Antibody Fv design against orotate phosphoribosyltransferase

The target was orotate phosphoribosyltransferase from a Flavobacteriaceae bacterium, possibly a single domain of it. The site combined strands, their adjoining loops and a helix near the end of the chain.

Target sequence: MRLESSIATLTKPVEEVFEKLTQASTYKLLMPKEASFHVKDDKHFSFKLAGMPVIPLKLELQKPNTQIVMTADGGSVPFELHANLEAIDGETKIQLVFEGNINPMMQMMVKKPLIQFLEVLITNSGKL

Starting antibody: VH: QVQLQQSGADLVRPGASVKLSCTASGFSITKTAIHWVKQRPEQGLEWIGRINAKKGDTKYAPKFQDKATLTADTSSNTAYLQLSSLTSEDTAVYYCGRISQFDSWGQGTTLTVSS VL: DIVMTQSQKLMSTSVGDRVSITCKASQIVGVELAWYQQKPGQSPKPLIYLVRNRYTGVPDRFTGSGSGTDFTLTINNVQSDDLADYFCLQSINSPHTFGAGTKLELK

A model of the two together, with the target as the first chain:
Amino acid sequence: MRLESSIATLTKPVEEVFEKLTQASTYKLLMPKEASFHVKDDKHFSFKLAGMPVIPLKLELQKPNTQIVMTADGGSVPFELHANLEAIDGETKIQLVFEGNINPMMQMMVKKPLIQFLEVLITNSGKL
Amino acid sequence: QVQLQQSGADLVRPGASVKLSCTASGFSITKTAIHWVKQRPEQGLEWIGRINAKKGDTKYAPKFQDKATLTADTSSNTAYLQLSSLTSEDTAVYYCGRISQFDSWGQGTTLTVSS
Amino acid sequence: DIVMTQSQKLMSTSVGDRVSITCKASQIVGVELAWYQQKPGQSPKPLIYLVRNRYTGVPDRFTGSGSGTDFTLTINNVQSDDLADYFCLQSINSPHTFGAGTKLELK
Repeated sequence: MRLESSIATLTKPVEEVFEKLTQASTYKLLMPKEASFHVKDDKHFSFKLAGMPVIPLKLELQKPNTQIVMTADGGSVPFELHANLEAIDGETKIQLVFEGNINPMMQMMVKKPLIQFLEVLITNSGKL
Repeated sequence: QVQLQQSGADLVRPGASVKLSCTASGFSITKTAIHWVKQRPEQGLEWIGRINAKKGDTKYAPKFQDKATLTADTSSNTAYLQLSSLTSEDTAVYYCGRISQFDSWGQGTTLTVSS
Repeated sequence: DIVMTQSQKLMSTSVGDRVSITCKASQIVGVELAWYQQKPGQSPKPLIYLVRNRYTGVPDRFTGSGSGTDFTLTINNVQSDDLADYFCLQSINSPHTFGAGTKLELK
């Protein structure tokens, strides 16, 4: 299962956006306000939405100024969250991508909430 | 402090050409694109195009492809909008703006095309 | 071209009211939606970018909402200083396109 957020254009250069996104604490700015958010260390964080288990994430791979890969840090369902960056005209285009192996029945239940979650994150990327 | 200072109002005859200027201060036009819009009361705001002064490339709305020419002078930190073969339809206020989201606007230049 | 439709051209209101100004896109624009305020004889003032992010100095009584094709600018506790034209911009596709505007006036 692969889901993409909308693309957002940020008013800052890609180097600045990338540097912020390599810090686990930055992802608090992206979360819906109803979410709990906890930083374990500079590469590990977790969040919780009401009615859902805690979701731990690890900052796994960083391609300078182009991509940050976050991976599930445990749990029963392996997935990745990618932050893809592109510099254009002194601005930064950013898109979030979810990739995970989710069975077809579970996909029906989680697709819409997960798309909505990605849209909240990408909309909040204006805070970066 | 980011500012965009545009050239003063101009009155020109049909068939002529005009070159409008937009001088940036507080930032370099080599770091961000400069965008241009046209405003008329009945037509609202229309995006003309943008220039990337560092790369020297431009992009235009199709409606303005044969009307407008965007240039820049990096030494004076100034972007230009040239309008050719002027008609009464070119009577408008023209704005420059910083970046695609227009986080800063120039004060506008009123162009009047009249015989 | 993406058409941005603001269905109300004129809205009459009173100080203290809550007003909602709508903007509908002819195609999905995702989150590349901004709002501007313009008073007579002035350049547009940026209010909101990426649907709901306020620019510095914009009062928190201005809020943006919406997704996909349907977007709303809400002004809570309208002040006399808020009497202006309001318009949206999509910047997802070239050419970038503006709504025709909604004028807010005092009753």

Residues were numbered sequentially along each chain, not by an antibody scheme; binder residues are marked VH or VL. All structures and binding outcomes here were computed predictions, and none was measured.

In the starting model, VH Ala33, Arg50 and Asn52 surrounded target Asp89, while CDR-H3 reached target Thr9, Thr11 and Glu91. VL met target Ser6, Ala8 and Thr9, along with Thr123 and Gly126 on the helix. Each step made one or more swaps in the baseline, the best design up to that point.

Step 1. VH p.Gln101Asn, VL p.Gly30Asn and VL p.Tyr49Ser together ranked worse than the start. The shorter VH Asn101 lost the hydrogen bond to the target Thr9 backbone, and VL Ser49, in the framework, gave up tyrosine's bond and packing with target Gly126. VL position 30 still only grazed target Ser6. Either loss could have been responsible.

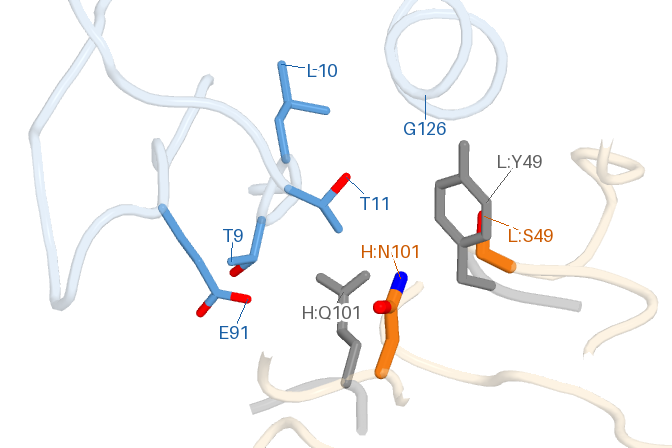
VH p.Gln101Asn and VL p.Tyr49Ser near target Thr9, Thr11 and Gly126, with old side chains gray, new ones orange and target residues blue. Each close-up shows one of several predicted models, with close polar atoms joined by dashes; some don't hold up in repeat predictions, and the text doesn't count them.

Step 2. VH p.Thr32Arg, in CDR-H1, ranked better and became the baseline. Threonine had only brushed target Asp89, whereas arginine hydrogen-bonded to the backbones of target Thr11 and Gly90. Its length and multiple donor groups probably let it link the two loops.

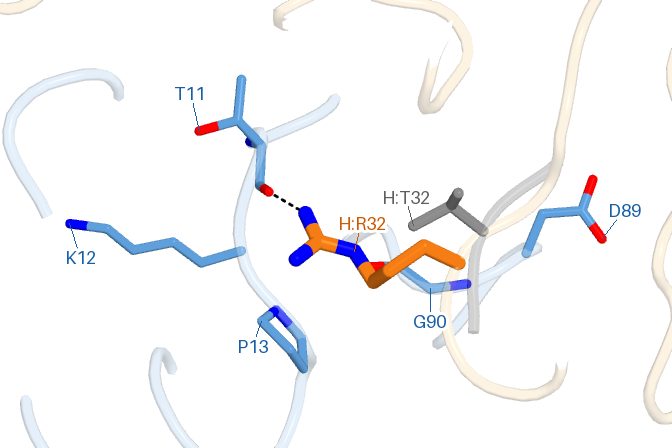
VH p.Thr32Arg beside target Thr11, Asp89 and Gly90.

Step 3. Combining VH p.Ile99Phe, VL p.Tyr49Trp and VL p.Leu50Val gave a design that ranked worse. VH Phe99 still lay against target Thr11 and Glu91. VL Trp49 added contact with target Leu10 but lacked the bond to Gly126, and VL Val50 met target Thr123 instead of Ala8. VH Arg32 also lost its backbone bonds, suggesting that the new packing did not repay the lost polar contacts.

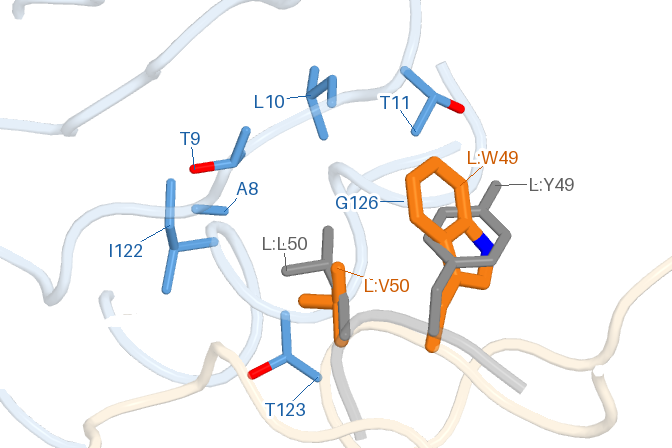
VL p.Tyr49Trp and VL p.Leu50Val among target Ala8, Leu10, Thr123 and Gly126.

Step 4. With VH p.Gln101His, in CDR-H3, the design ranked better, and the swap was kept. Like glutamine, histidine bonded to the target Thr9 backbone and rested against Thr11, so the contacts did not explain the gain.

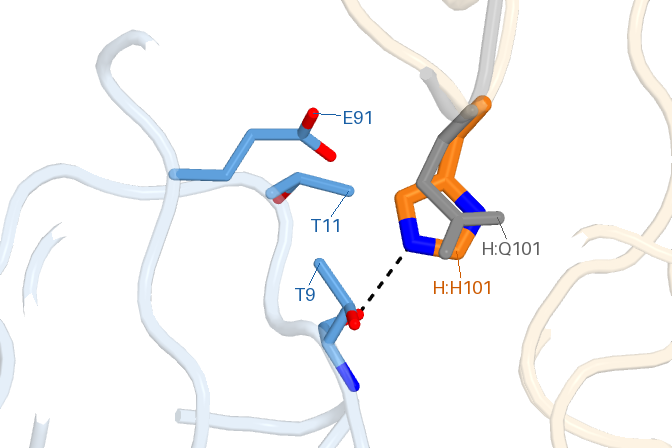
VH p.Gln101His with target Thr9, Thr11 and Glu91.

Step 5. VH p.Ala33Glu, in CDR-H1, ranked far worse. Alanine had sat against target Asp89, joined to it by a backbone-to-backbone hydrogen bond. With glutamate, the antibody adopted a different pose, and the new side chain formed a salt bridge with target Lys12. A larger, acidic residue was probably hard to accommodate beside the aspartate.

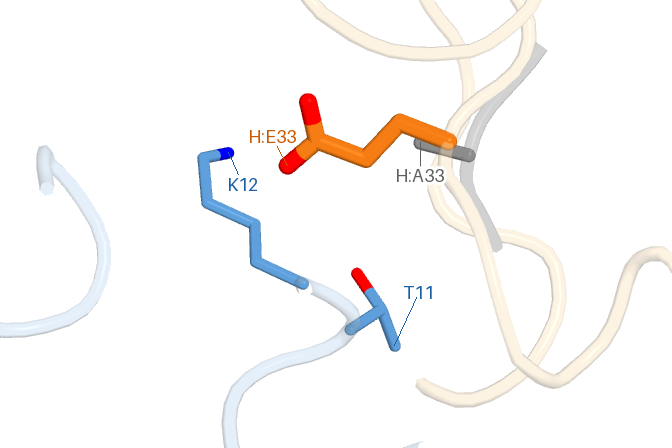
VH p.Ala33Glu near target Thr11 and Lys12, with the old binder superimposed on the new pose.

Step 6. The CDR-H2 swap VH p.Asn52Arg ranked worse. It replaced a hydrogen bond to target Asp89 with a salt bridge, but VH Arg50 lost its own bridge and packing there, and VH Ala33 lost its backbone bond. The new arginine seemed to displace existing partners instead of adding to them.

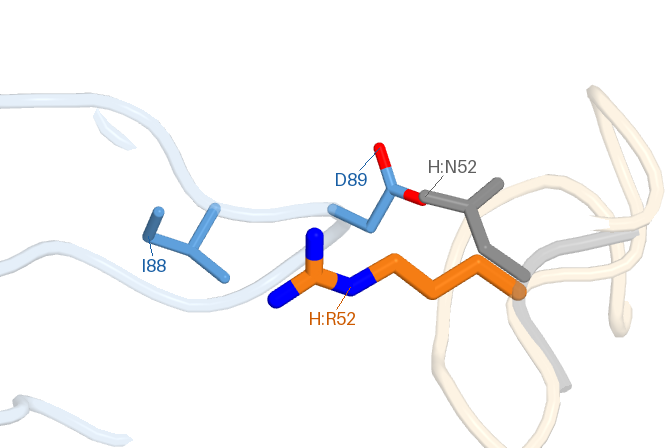
VH p.Asn52Arg beside target Ile88 and Asp89.

Step 7. VH p.Thr58Ala, VH p.Ile99Gly and VL p.Ile92Leu ranked better as a set, and all were carried forward. Only VH position 99 had steady target contact beforehand, and glycine surrendered its packing against target Thr11 and Glu91. VH Arg32 now lay against Thr11 and formed a salt bridge with Glu91, perhaps using the vacated space. Backbone bonds to target Gly90 and Asp89 disappeared, as did the close approach of acidic VH Asp57 to Asp89. No swap could be credited alone.

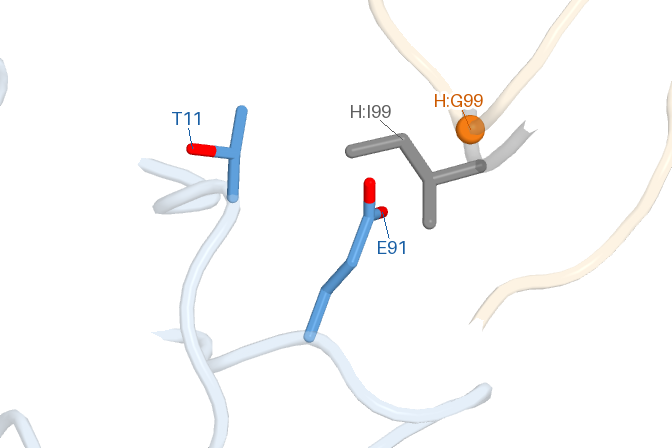
VH p.Ile99Gly with target Thr11 and Glu91.

Step 8. VL p.Tyr49Arg left the ranking about level and was not adopted. Arginine preserved the hydrogen bond to the target Gly126 backbone without tyrosine's packing, which suggested that the bond mattered more than the ring.

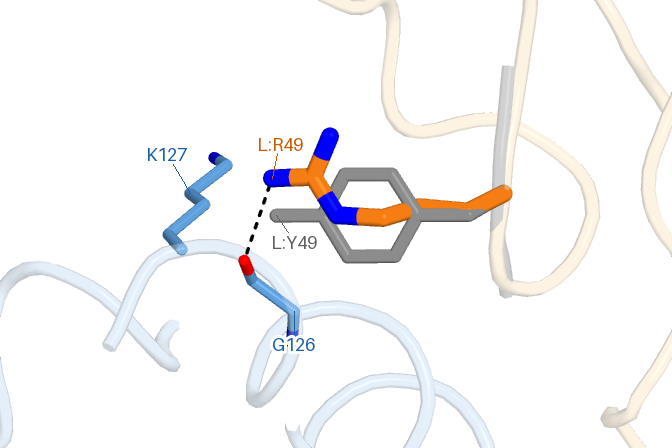
VL p.Tyr49Arg next to target Gly126 and Lys127.

Step 9. The design with VH p.Arg32Lys, VH p.Gly99Ser and VH p.Ser100Val ranked worse. VH Lys32 held the backbone bond to target Thr11 but lost the packing and the Glu91 salt bridge. VH Ser99 gained a hydrogen bond to Glu91, while VH Val100 traded its bonds there for contact with target Thr9. Positive charge alone may not have replaced arginine's forked tip, although the swaps were not separated.

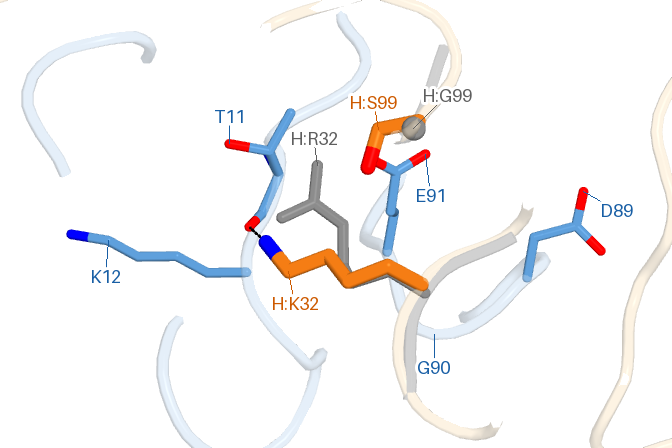
VH p.Arg32Lys and VH p.Gly99Ser near target Thr11, Gly90 and Glu91.

Step 10. On its own, VH p.Gly99Pro ranked worse. Proline pressed against target Glu91, which glycine had scarcely reached, but VH Arg32 lost its salt bridge there and its packing against target Thr11. This supported the idea that glycine helped by leaving room for the arginine.

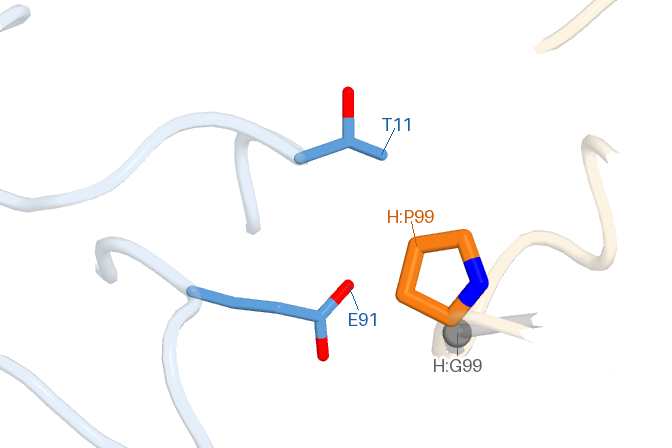
VH p.Gly99Pro beside target Thr11 and Glu91.

Step 11. Made together, VH p.Arg50Ser, VL p.Gly30Ser and VL p.Glu32Asn ranked worse. VH Ser50 lost the salt bridge to target Asp89. In CDR-L1, VL Ser30 remained peripheral, and VL Asn32 bonded to the target Ile7 and Thr9 backbones but lost the Thr9 side-chain bond. VH Arg32 also switched its salt bridge from target Glu91 to Glu16, so several changes could have contributed.

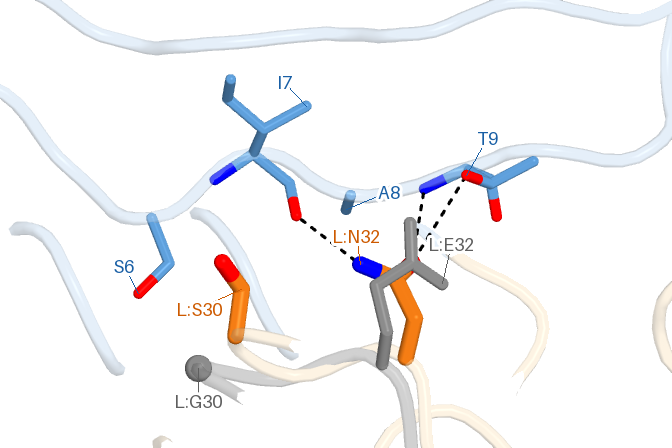
VL p.Glu32Asn and VL p.Gly30Ser along target Ser6, Ile7, Ala8 and Thr9.

Step 12. The reversions VH p.Arg32Thr and VH p.His101Gln, with VH p.Asn52Asp, ranked worse. VH Thr32 lost arginine's bonds to target Thr11 and Glu91, while VH Gln101 retained the bond to target Thr9. VH Asp52 put a negative charge beside target Asp89, probably turning a hydrogen bond into repulsion.

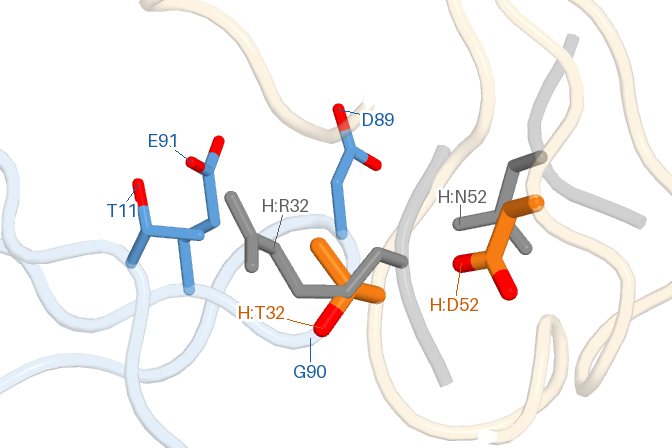
VH p.Arg32Thr and VH p.Asn52Asp near target Thr11, Asp89 and Glu91.

Step 13. VH p.Arg50Gln, in CDR-H2, ranked far worse. Arginine had packed against target Asp89 and paired with its charge, whereas glutamine made no lasting contact. Packing was also lost between VH Ala33 and Asp89, and between VL Asn53 and target Gly126. The salt bridge appeared to anchor the wider interface.

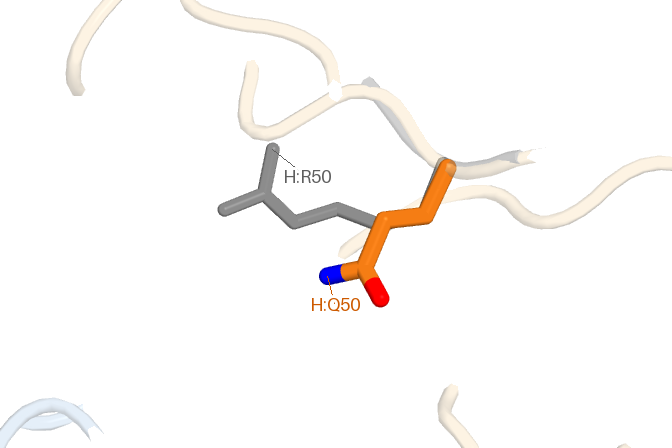
VH p.Arg50Gln, with the old binder superimposed on the new pose and no target residue near enough to draw.

Step 14. After VH p.Ser100Gly, the design ranked about the same, and the baseline stood. Serine's hydrogen bonds to target Glu91 vanished at little apparent cost, possibly because VH Arg32 still engaged that residue.

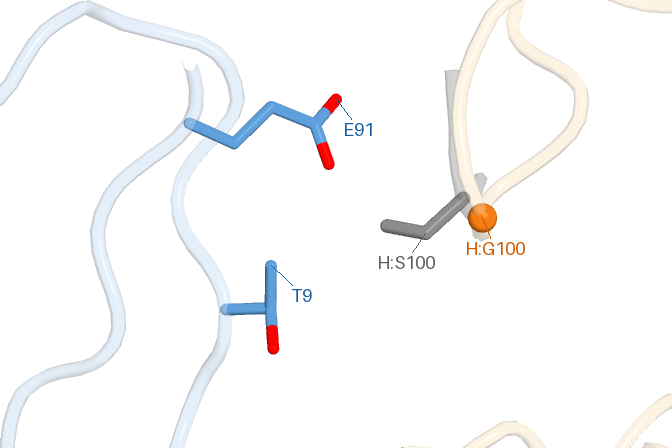
VH p.Ser100Gly with target Thr9 and Glu91.

The best design came from step 7 and carried VH p.Thr32Arg, p.Thr58Ala, p.Ile99Gly and p.Gln101His, plus VL p.Ile92Leu. It ranked far better than the start, and its interface was predicted with confidence.

Final antibody: VH: QVQLQQSGADLVRPGASVKLSCTASGFSITKRAIHWVKQRPEQGLEWIGRINAKKGDAKYAPKFQDKATLTADTSSNTAYLQLSSLTSEDTAVYYCGRGSHFDSWGQGTTLTVSS VL: DIVMTQSQKLMSTSVGDRVSITCKASQIVGVELAWYQQKPGQSPKPLIYLVRNRYTGVPDRFTGSGSGTDFTLTINNVQSDDLADYFCLQSLNSPHTFGAGTKLELK

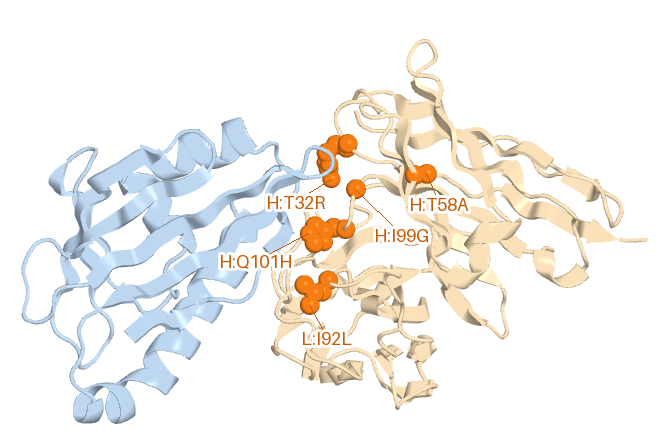
The whole final complex, with the target pale blue, the binder pale orange and side chains that differ from the start as orange spheres.

Overall, the predictions favored an arginine for each of two target acids: VH Arg50 at Asp89, and VH Arg32 at Glu91 and the Thr11 backbone. Around these they preferred small or neutral neighbors, namely VH Ala33, Asn52 and Gly99, with histidine at VH 101 bonding to the target Thr9 backbone. The favored design also retained VL Glu32 at target Thr9 and VL Leu50 against Ala8, though neither was tested alone. VL 49 accepted tyrosine or arginine as a donor to target Gly126, and the VH Ser100 side chain appeared dispensable. The predictions argued against removing VH Arg50, placing an acid or a competing arginine beside target Asp89, and adding packing at the expense of the VH Arg32 contacts.